Our target was an adenylate cyclase, or possibly a single domain of one. The site took in the strands near its N-terminus, a neighbouring hairpin, and a helix with nearby loops. We started from a minibinder of 63 residues.

Target sequence: MKMTHLEIEFKTMLTKEEHDRLLQLFADITPVSQTNYYIESDQQSIRHAHMAFRVRTFKHREAELTLKIPQEVGALELNQNLTPEETENILQNNIFPAGEILETLLQKEIPIQDLKILGSLETIRYEKEDEIGLLALDESHYLGKTDFELEVEVEDFEKGKENFLDFLKQHKIDYKPGKSKIARFSENL

Starting binder: MIFKFGDYVLDVEPEIYKNGAELNAYLYDKNGDEVEVPKELQDLVFSFVYKIWRYLKREFIKR

Computed backbone of the complex, before any changes:
Amino acid sequence: MKMTHLEIEFKTMLTKEEHDRLLQLFADITPVSQTNYYIESDQQSIRHAHMAFRVRTFKHREAELTLKIPQEVGALELNQNLTPEETENILQNNIFPAGEILETLLQKEIPIQDLKILGSLETIRYEKEDEIGLLALDESHYLGKTDFELEVEVEDFEKGKENFLDFLKQHKIDYKPGKSKIARFSENL
Amino acid sequence: MIFKFGDYVLDVEPEIYKNGAELNAYLYDKNGDEVEVPKELQDLVFSFVYKIWRYLKREFIKR
């Protein structure tokens, strides 16, 4: 399939004060609450295969199961919508539904019976189109911790980077690179 | 794509979805643990991400 676009994401961590200041820009936005449940075995079978595996739940729409698979170049995300029953089976019983994701795990000889939920990361996200790109303002809660980040999704690297850094300067935010959500979650297990 | 800088490994990946992709970069230490990009390496990391972005844009998004 021919891709229609390639996006890049610029991200900074925020202090609580910086987050609260930026919230004013999102006053008319209804936030989306989502929870990631990360899936792994005690033997780290998913990590050792260089994959990532999660259920993501939402308040008012179907949950989704995601498997991220390494490719020769990049990674492929397999996504599968879940019924409420399938979601409950995964979260309460570690029972994974039929579909492309399960077939892929079996083909890679992942010991499905050993997979379980490691824990969860809850995110409150405000998302809005801005002249610099698609902004996402996140508040995340996991393992007794809270952190904040701003992301912008753009299609042009040079203009996008320039605009992002200028945006941070205008709002008195020092650029603070951070790790992925799953890395921050994992280091606090 | 994997790039090594001393004891660091930089992984610049398109995450592919149905009609597009999102380019992401991750930095790992010698133990394979993801780490924050040190300030002294930030410009170098941006440079590599830019080169990968240009390549992917040319090869997969053109026109």

In the starting model, the binder's second strand paired with target Ala75 and Glu77, and its third with target His5 and Glu7. Its helix lay across target Leu6, Phe10 and Phe157. Every structure and binding outcome here was computed, and none was measured. We compared each mutant with the best design so far, which I'll call the reference.

## Mutant 1: N19D/L23I

In this binder, N19D/L23I was predicted to reduce binding sharply. Binder Asn19, in a loop, had hydrogen-bonded through its backbone to target Thr4. Binder Leu23, on the third strand, had paired with target Glu7 and rested against Ile8. The mutant had no reliable bound structure, so we couldn't tell whether the added charge or the altered branching mattered.

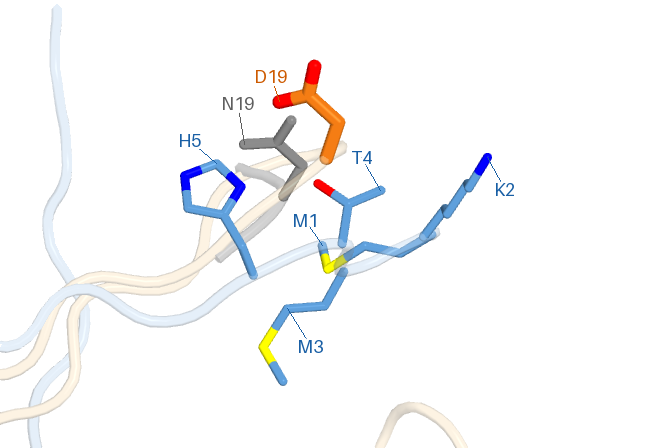
N19D beside target Met3, Thr4 and His5, with the old side chain gray, the new one orange and target residues blue. Here and below, any dashes link polar atoms that lie close in one sampled model; the text counts only contacts that most of the models share.

## Mutant 2: Y17W/L23I

The Y17W/L23I variant looked like a far worse binder than the reference in the prediction. On the second strand, binder Tyr17 had hydrogen-bonded to target His5 and Glu7, and tryptophan lacks its hydroxyl. Again the model couldn't place the binder. L23I was common to both setbacks, which made it a suspect, though it never appeared alone.

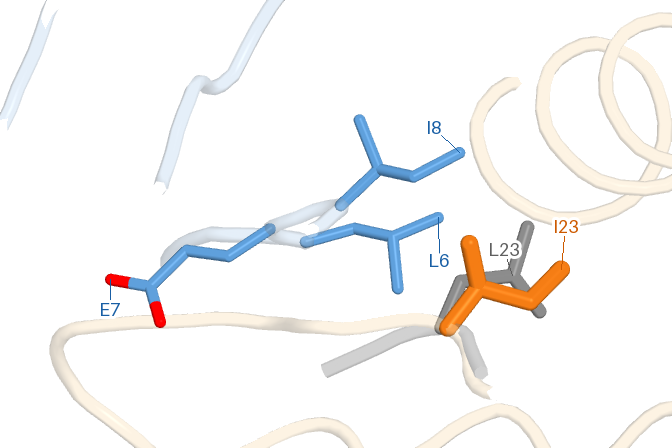
L23I overlaid on the reference pose, near target Leu6, Glu7 and Ile8.

## Mutant 3: K18L/W53Y

We classified K18L/W53Y as strongly affinity-reducing in the model. Binder Lys18, in a loop, had only grazed target Met1, whereas Trp53 in the binder's helix had lain against target Leu6, Asp156 and Phe157. A smaller ring might cover that patch less well, but with no dependable pose, we couldn't separate the substitutions.

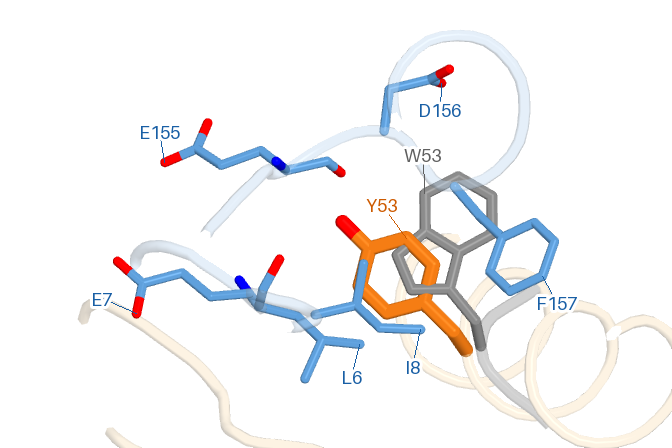
W53Y overlaid on the reference pose, near target Leu6, Asp156 and Phe157.

## Mutant 4: N19H/Y50N

When we assessed N19H/Y50N, its predicted binding fell far short of the reference. Binder Tyr50, in the helix, had leaned on target Phe157 and Glu158 and hydrogen-bonded to the latter. Asparagine has neither its ring nor its reach. That was a plausible cost, but the loop beside target Thr4 changed too, and no clear complex emerged.

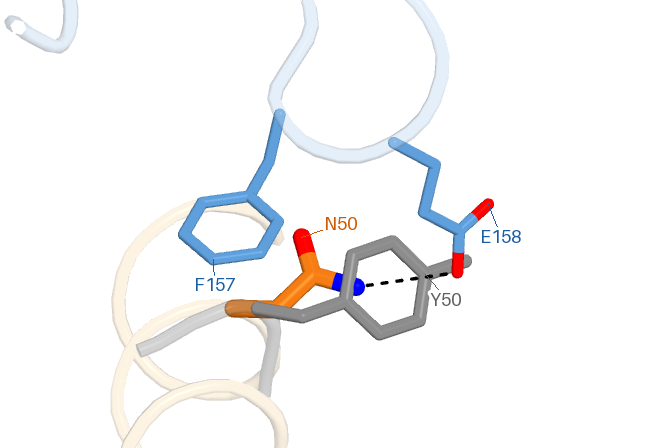
Y50N beside target Phe157 and Glu158.

## Mutant 5: F60L

I'd call F60L neutral for predicted binding. Near the end of the binder's helix, leucine touched target Met3 just as phenylalanine had, suggesting that this spot didn't need an aromatic ring. Elsewhere, binder Ile16 lost its backbone hydrogen bond to target Ala75. We kept the starting design.

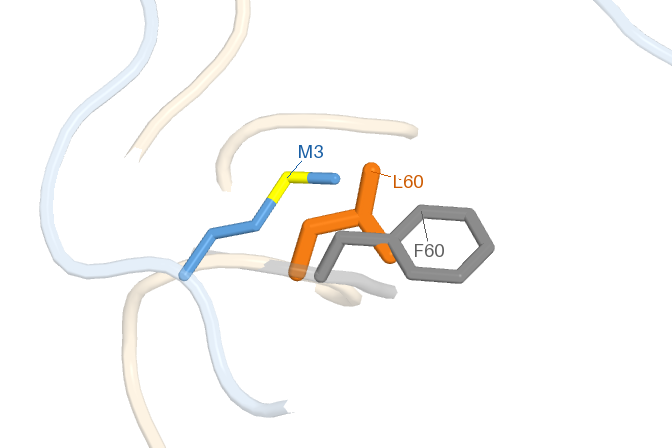
F60L beside target Met3.

## Mutant 6: K18N/F60L

If tested, K18N/F60L would be expected to come out far behind the reference. It gave no trustworthy pose. Since F60L alone had been tolerated, suspicion fell on K18N, alone or in combination. Binder Lys18's faint contact with target Met1 didn't explain so large a drop.

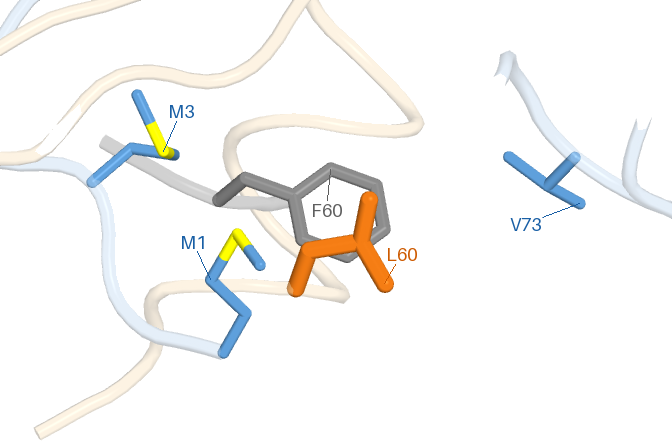
F60L near target Met1, Met3 and Val73.

## Mutant 7: I16V/F46H

In this binder, I16V/F46H reduced predicted binding. Phe46, in the binder's helix, had nestled among target Phe10, Phe157, Lys161 and Tyr175. Histidine touched and hydrogen-bonded to Lys161 but lost the aromatic neighbours, perhaps being too polar for them.

On the second strand, binder Val16 touched target Met1 and lacked Ile16's backbone bonds to Ala75 and Glu77. Binder Gln42 also left target Tyr175 and Pro177. Either substitution could have been costly.

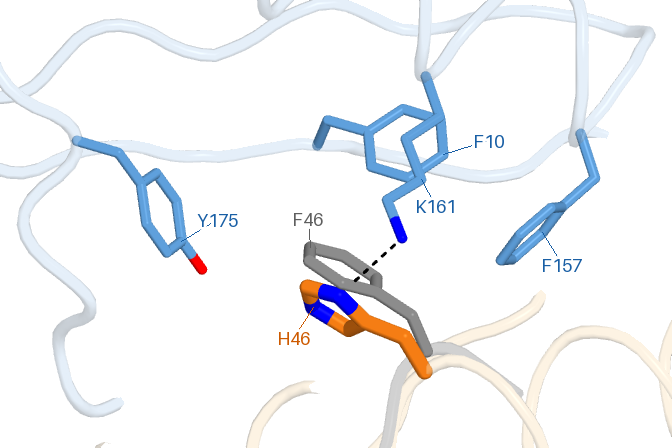
F46H among target Phe10, Phe157, Lys161 and Tyr175.

## Mutant 8: E15D/N19D/F60L

The E15D/N19D/F60L variant looked like a better binder than the reference in the model. On the binder's second strand, the shorter Asp15 kept the salt bridge to target Lys68 without packing against it, and remained near the like-charged Glu77. Binder Asp19 kept the backbone bonds to target Thr4 and added one to His5. Binder Leu60 now reached target Leu6 as well as Met3, while Lys57 lost its hydrogen bond to the backbone of target Glu155.

No single substitution could take the credit, but Asp19 was evidently acceptable in this company. All three went forward as the new reference.

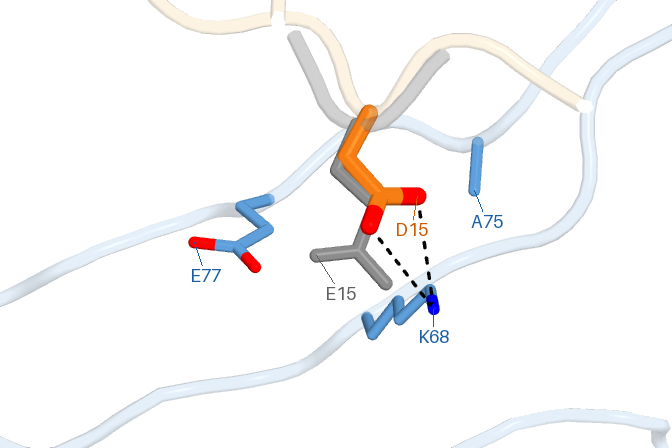
E15D near target Lys68, Ala75 and Glu77.

## Mutant 9: D15E/D33N

We classified D15E/D33N as heavily reducing predicted affinity. Binder Asp33, in a loop, had formed a salt bridge with target Arg47, which neutral asparagine cannot do. Glutamate at position 15 had already paired with target Lys68 in the starting design, so the lost charge was a tempting explanation. Without a settled pose or a single mutant, it remained a guess.

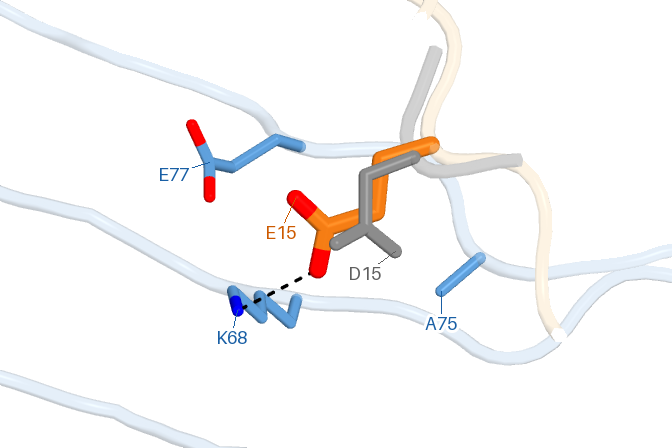
D15E near target Lys68, Ala75 and Glu77.

## Mutant 10: I52V

On assessment, I52V outperformed the reference in predicted binding. Neither side chain at this helix position made lasting contact with the target, and binder Leu23 even lost its packing against target Ile8. The contacts didn't explain the gain, though a smaller residue may have let the helix settle differently. We carried I52V forward into the reference.

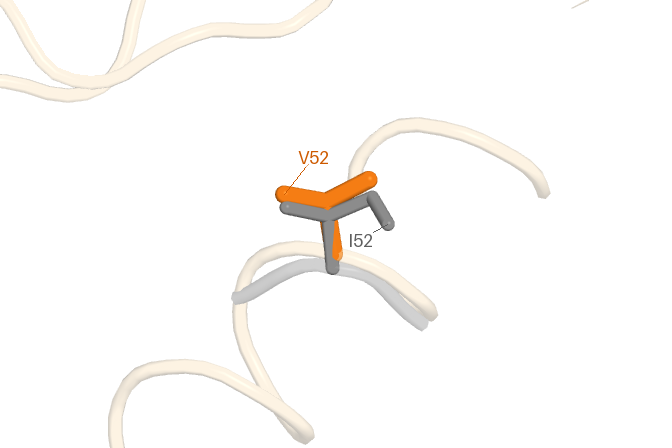
I52V, with no target residue close enough to be drawn.

## Mutant 11: Y17W/W53Y

I'd call Y17W/W53Y a loser for predicted binding. Binder Tyr17 was by now only brushing target His5 and Glu7, and tryptophan settled against Glu7. Binder Tyr53 kept target Leu6, Ile8 and Phe157, but lost Trp53's contact with Asp156 and its hydrogen bond to the Glu155 backbone.

Elsewhere, binder Glu22 and Leu23 gained packing on target Glu7 and Ile8, while binder Tyr26 and Gly32 lost hydrogen bonds to target Lys68 and Arg47. With so much shifting, the cause was unclear.

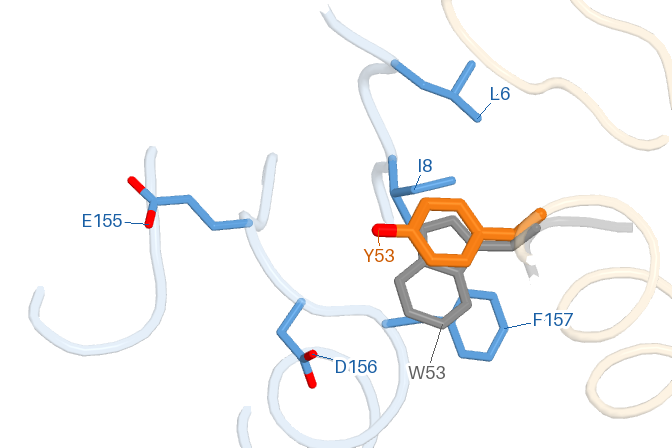
W53Y among target Leu6, Ile8, Glu155, Asp156 and Phe157.

## Mutant 12: Y17W/K51D/W53Y

Y17W/K51D/W53Y would be expected to finish far behind the reference if tested. It differed from the previous mutant only by K51D, yet no longer docked convincingly. Binder Lys51, in the helix, had no persistent target contact. Reversing its charge may have unsettled the helix, or been unwelcome near an acidic target surface.

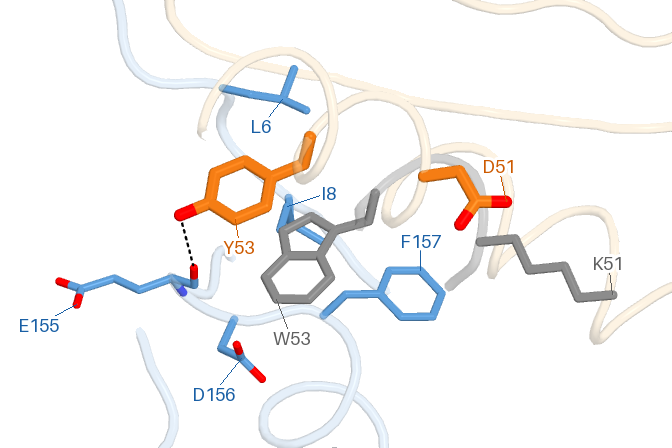
W53Y and K51D, with target Leu6, Ile8, Glu155, Asp156 and Phe157.

## Mutant 13: E22S/W53Y

In this binder, E22S/W53Y was predicted to weaken binding. Binder Glu22, on the third strand, had sat near target Glu9 and Glu153. Serine removed that like-charge pairing and just grazed Glu7. Binder Tyr53 lost target Ile8 but kept Leu6, Asp156 and Phe157, and hydrogen-bonded to the backbone of Glu155 and Phe157. Binder Tyr17 and Tyr50 gained hydrogen bonds to target His5 and Glu158. Those apparent gains didn't add up to a better prediction.

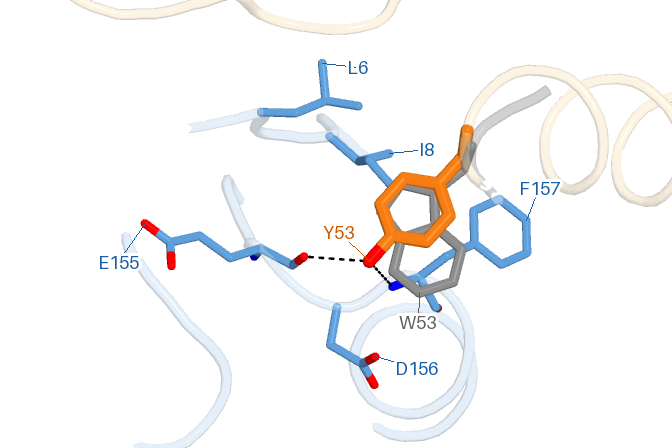
W53Y beside target Leu6, Ile8, Glu155, Asp156 and Phe157.

## Mutant 14: W53Y

The W53Y variant looked like a worse binder than the reference by computation. Here we had the substitution alone. Tyrosine kept target Leu6, Ile8 and Phe157 but lost Asp156 and the hydrogen bond to Glu155, and new contacts from binder Glu22, Leu23 and Tyr50 didn't compensate.

Every mutant with Tyr53 had fallen behind, even the one that kept the Glu155 bond. So I'd infer that tryptophan's broader ring mattered more than that bond did.

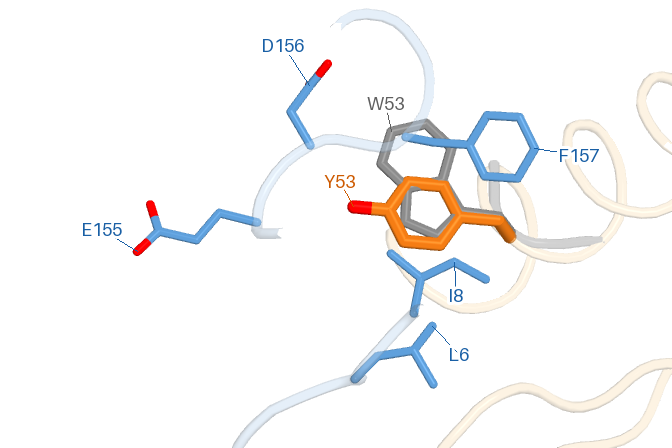
W53Y with target Leu6, Ile8, Glu155, Asp156 and Phe157.

## Mutant 15: V35Q

We classified V35Q as strongly affinity-reducing in the prediction. Binder Val35 had scarcely touched target Lys179, and the mutant gave no credible complex, so contacts offered little explanation. Valine may have supported the loop that presented binder Glu34 and Glu36 to the target, a job less suited to a flexible, polar glutamine.

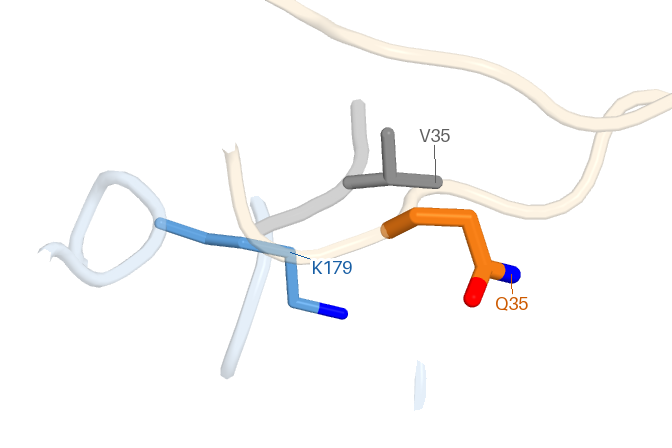
V35Q overlaid on the reference pose, near target Lys179.

## Mutant 16: G20T/A21L

When assessed, G20T/A21L outperformed the reference in modelled binding. On the binder's third strand, Gly20 had hardly reached target Met3 and His5, whereas threonine packed against His5 and Glu7. Binder Leu21 kept alanine's contact with Met3 and its backbone bonds to His5 and Glu7. Threonine favors strands and leucine offers more nonpolar surface, so either might have helped.

Binder Glu13 gained a salt bridge to target Lys68 and contact with Ala75, and Tyr17 reached target Asn79. Binder Glu36 lost target Lys179, and Trp53 lost Ile8 and the Glu155 bond. This mutant became the reference.

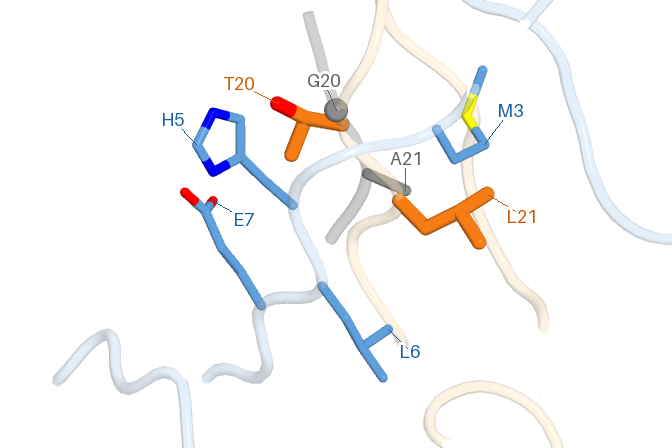
G20T and A21L beside target Met3, His5, Leu6 and Glu7.

## Mutant 17: E13Y/Y50M

I'd call E13Y/Y50M a heavy loser for predicted binding. Binder Glu13, on the second strand, had formed a salt bridge with target Lys68 and rested on Gly74 and Ala75. Tyrosine removed that charge, while methionine at position 50 removed the ring against target Phe157 and the hydroxyl bonded to Glu158. The pose was too uncertain to apportion the loss.

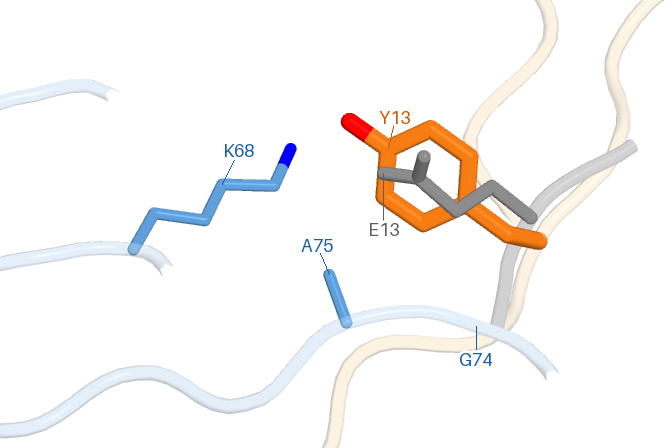
E13Y overlaid on the reference pose, near target Lys68, Gly74 and Ala75.

## What the predictions favored

The best design was mutant 16, carrying E15D/N19D/G20T/A21L/I52V/F60L. Its interface was confidently modelled, and its predicted binding far exceeded that of the start.

Final binder: MIFKFGDYVLDVEPDIYKDTLELNAYLYDKNGDEVEVPKELQDLVFSFVYKVWRYLKRELIKR

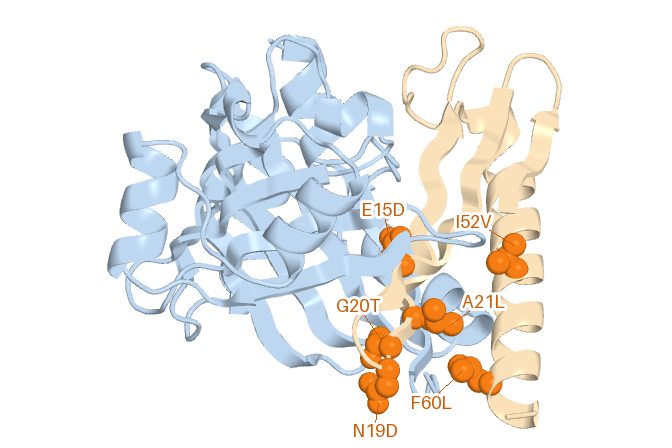
The whole final complex, with the target pale blue, the binder pale orange and side chains that differ from the start as orange spheres.

So what did this target want? The predictions favored backbone pairing on two fronts, with binder residues 14 and 16 against target Ala75 and Glu77, and 19, 21 and 23 along target Thr4 to Glu7. They favored acidic side chains at binder positions 13 and 15, facing target Lys68, and threonine with leucine at 20 and 21.

On the binder's helix, they favored aromatics around target Phe157, namely Phe46, Tyr50 and, on the firmest evidence, Trp53. Leucine sufficed at position 60, against target Met3 and Leu6, and valine beat isoleucine at 52. In the binder's loop, Glu34 held on to target Ser180.

The predictions argued against tyrosine at 53 and glutamine at 35 and, from combinations only, against smaller or more polar residues at 46 and 50, isoleucine at 23, and removing the charge at 13 or 33. They also cautioned against treating Lys18 and Lys51 as free to change merely because they made little contact with the target.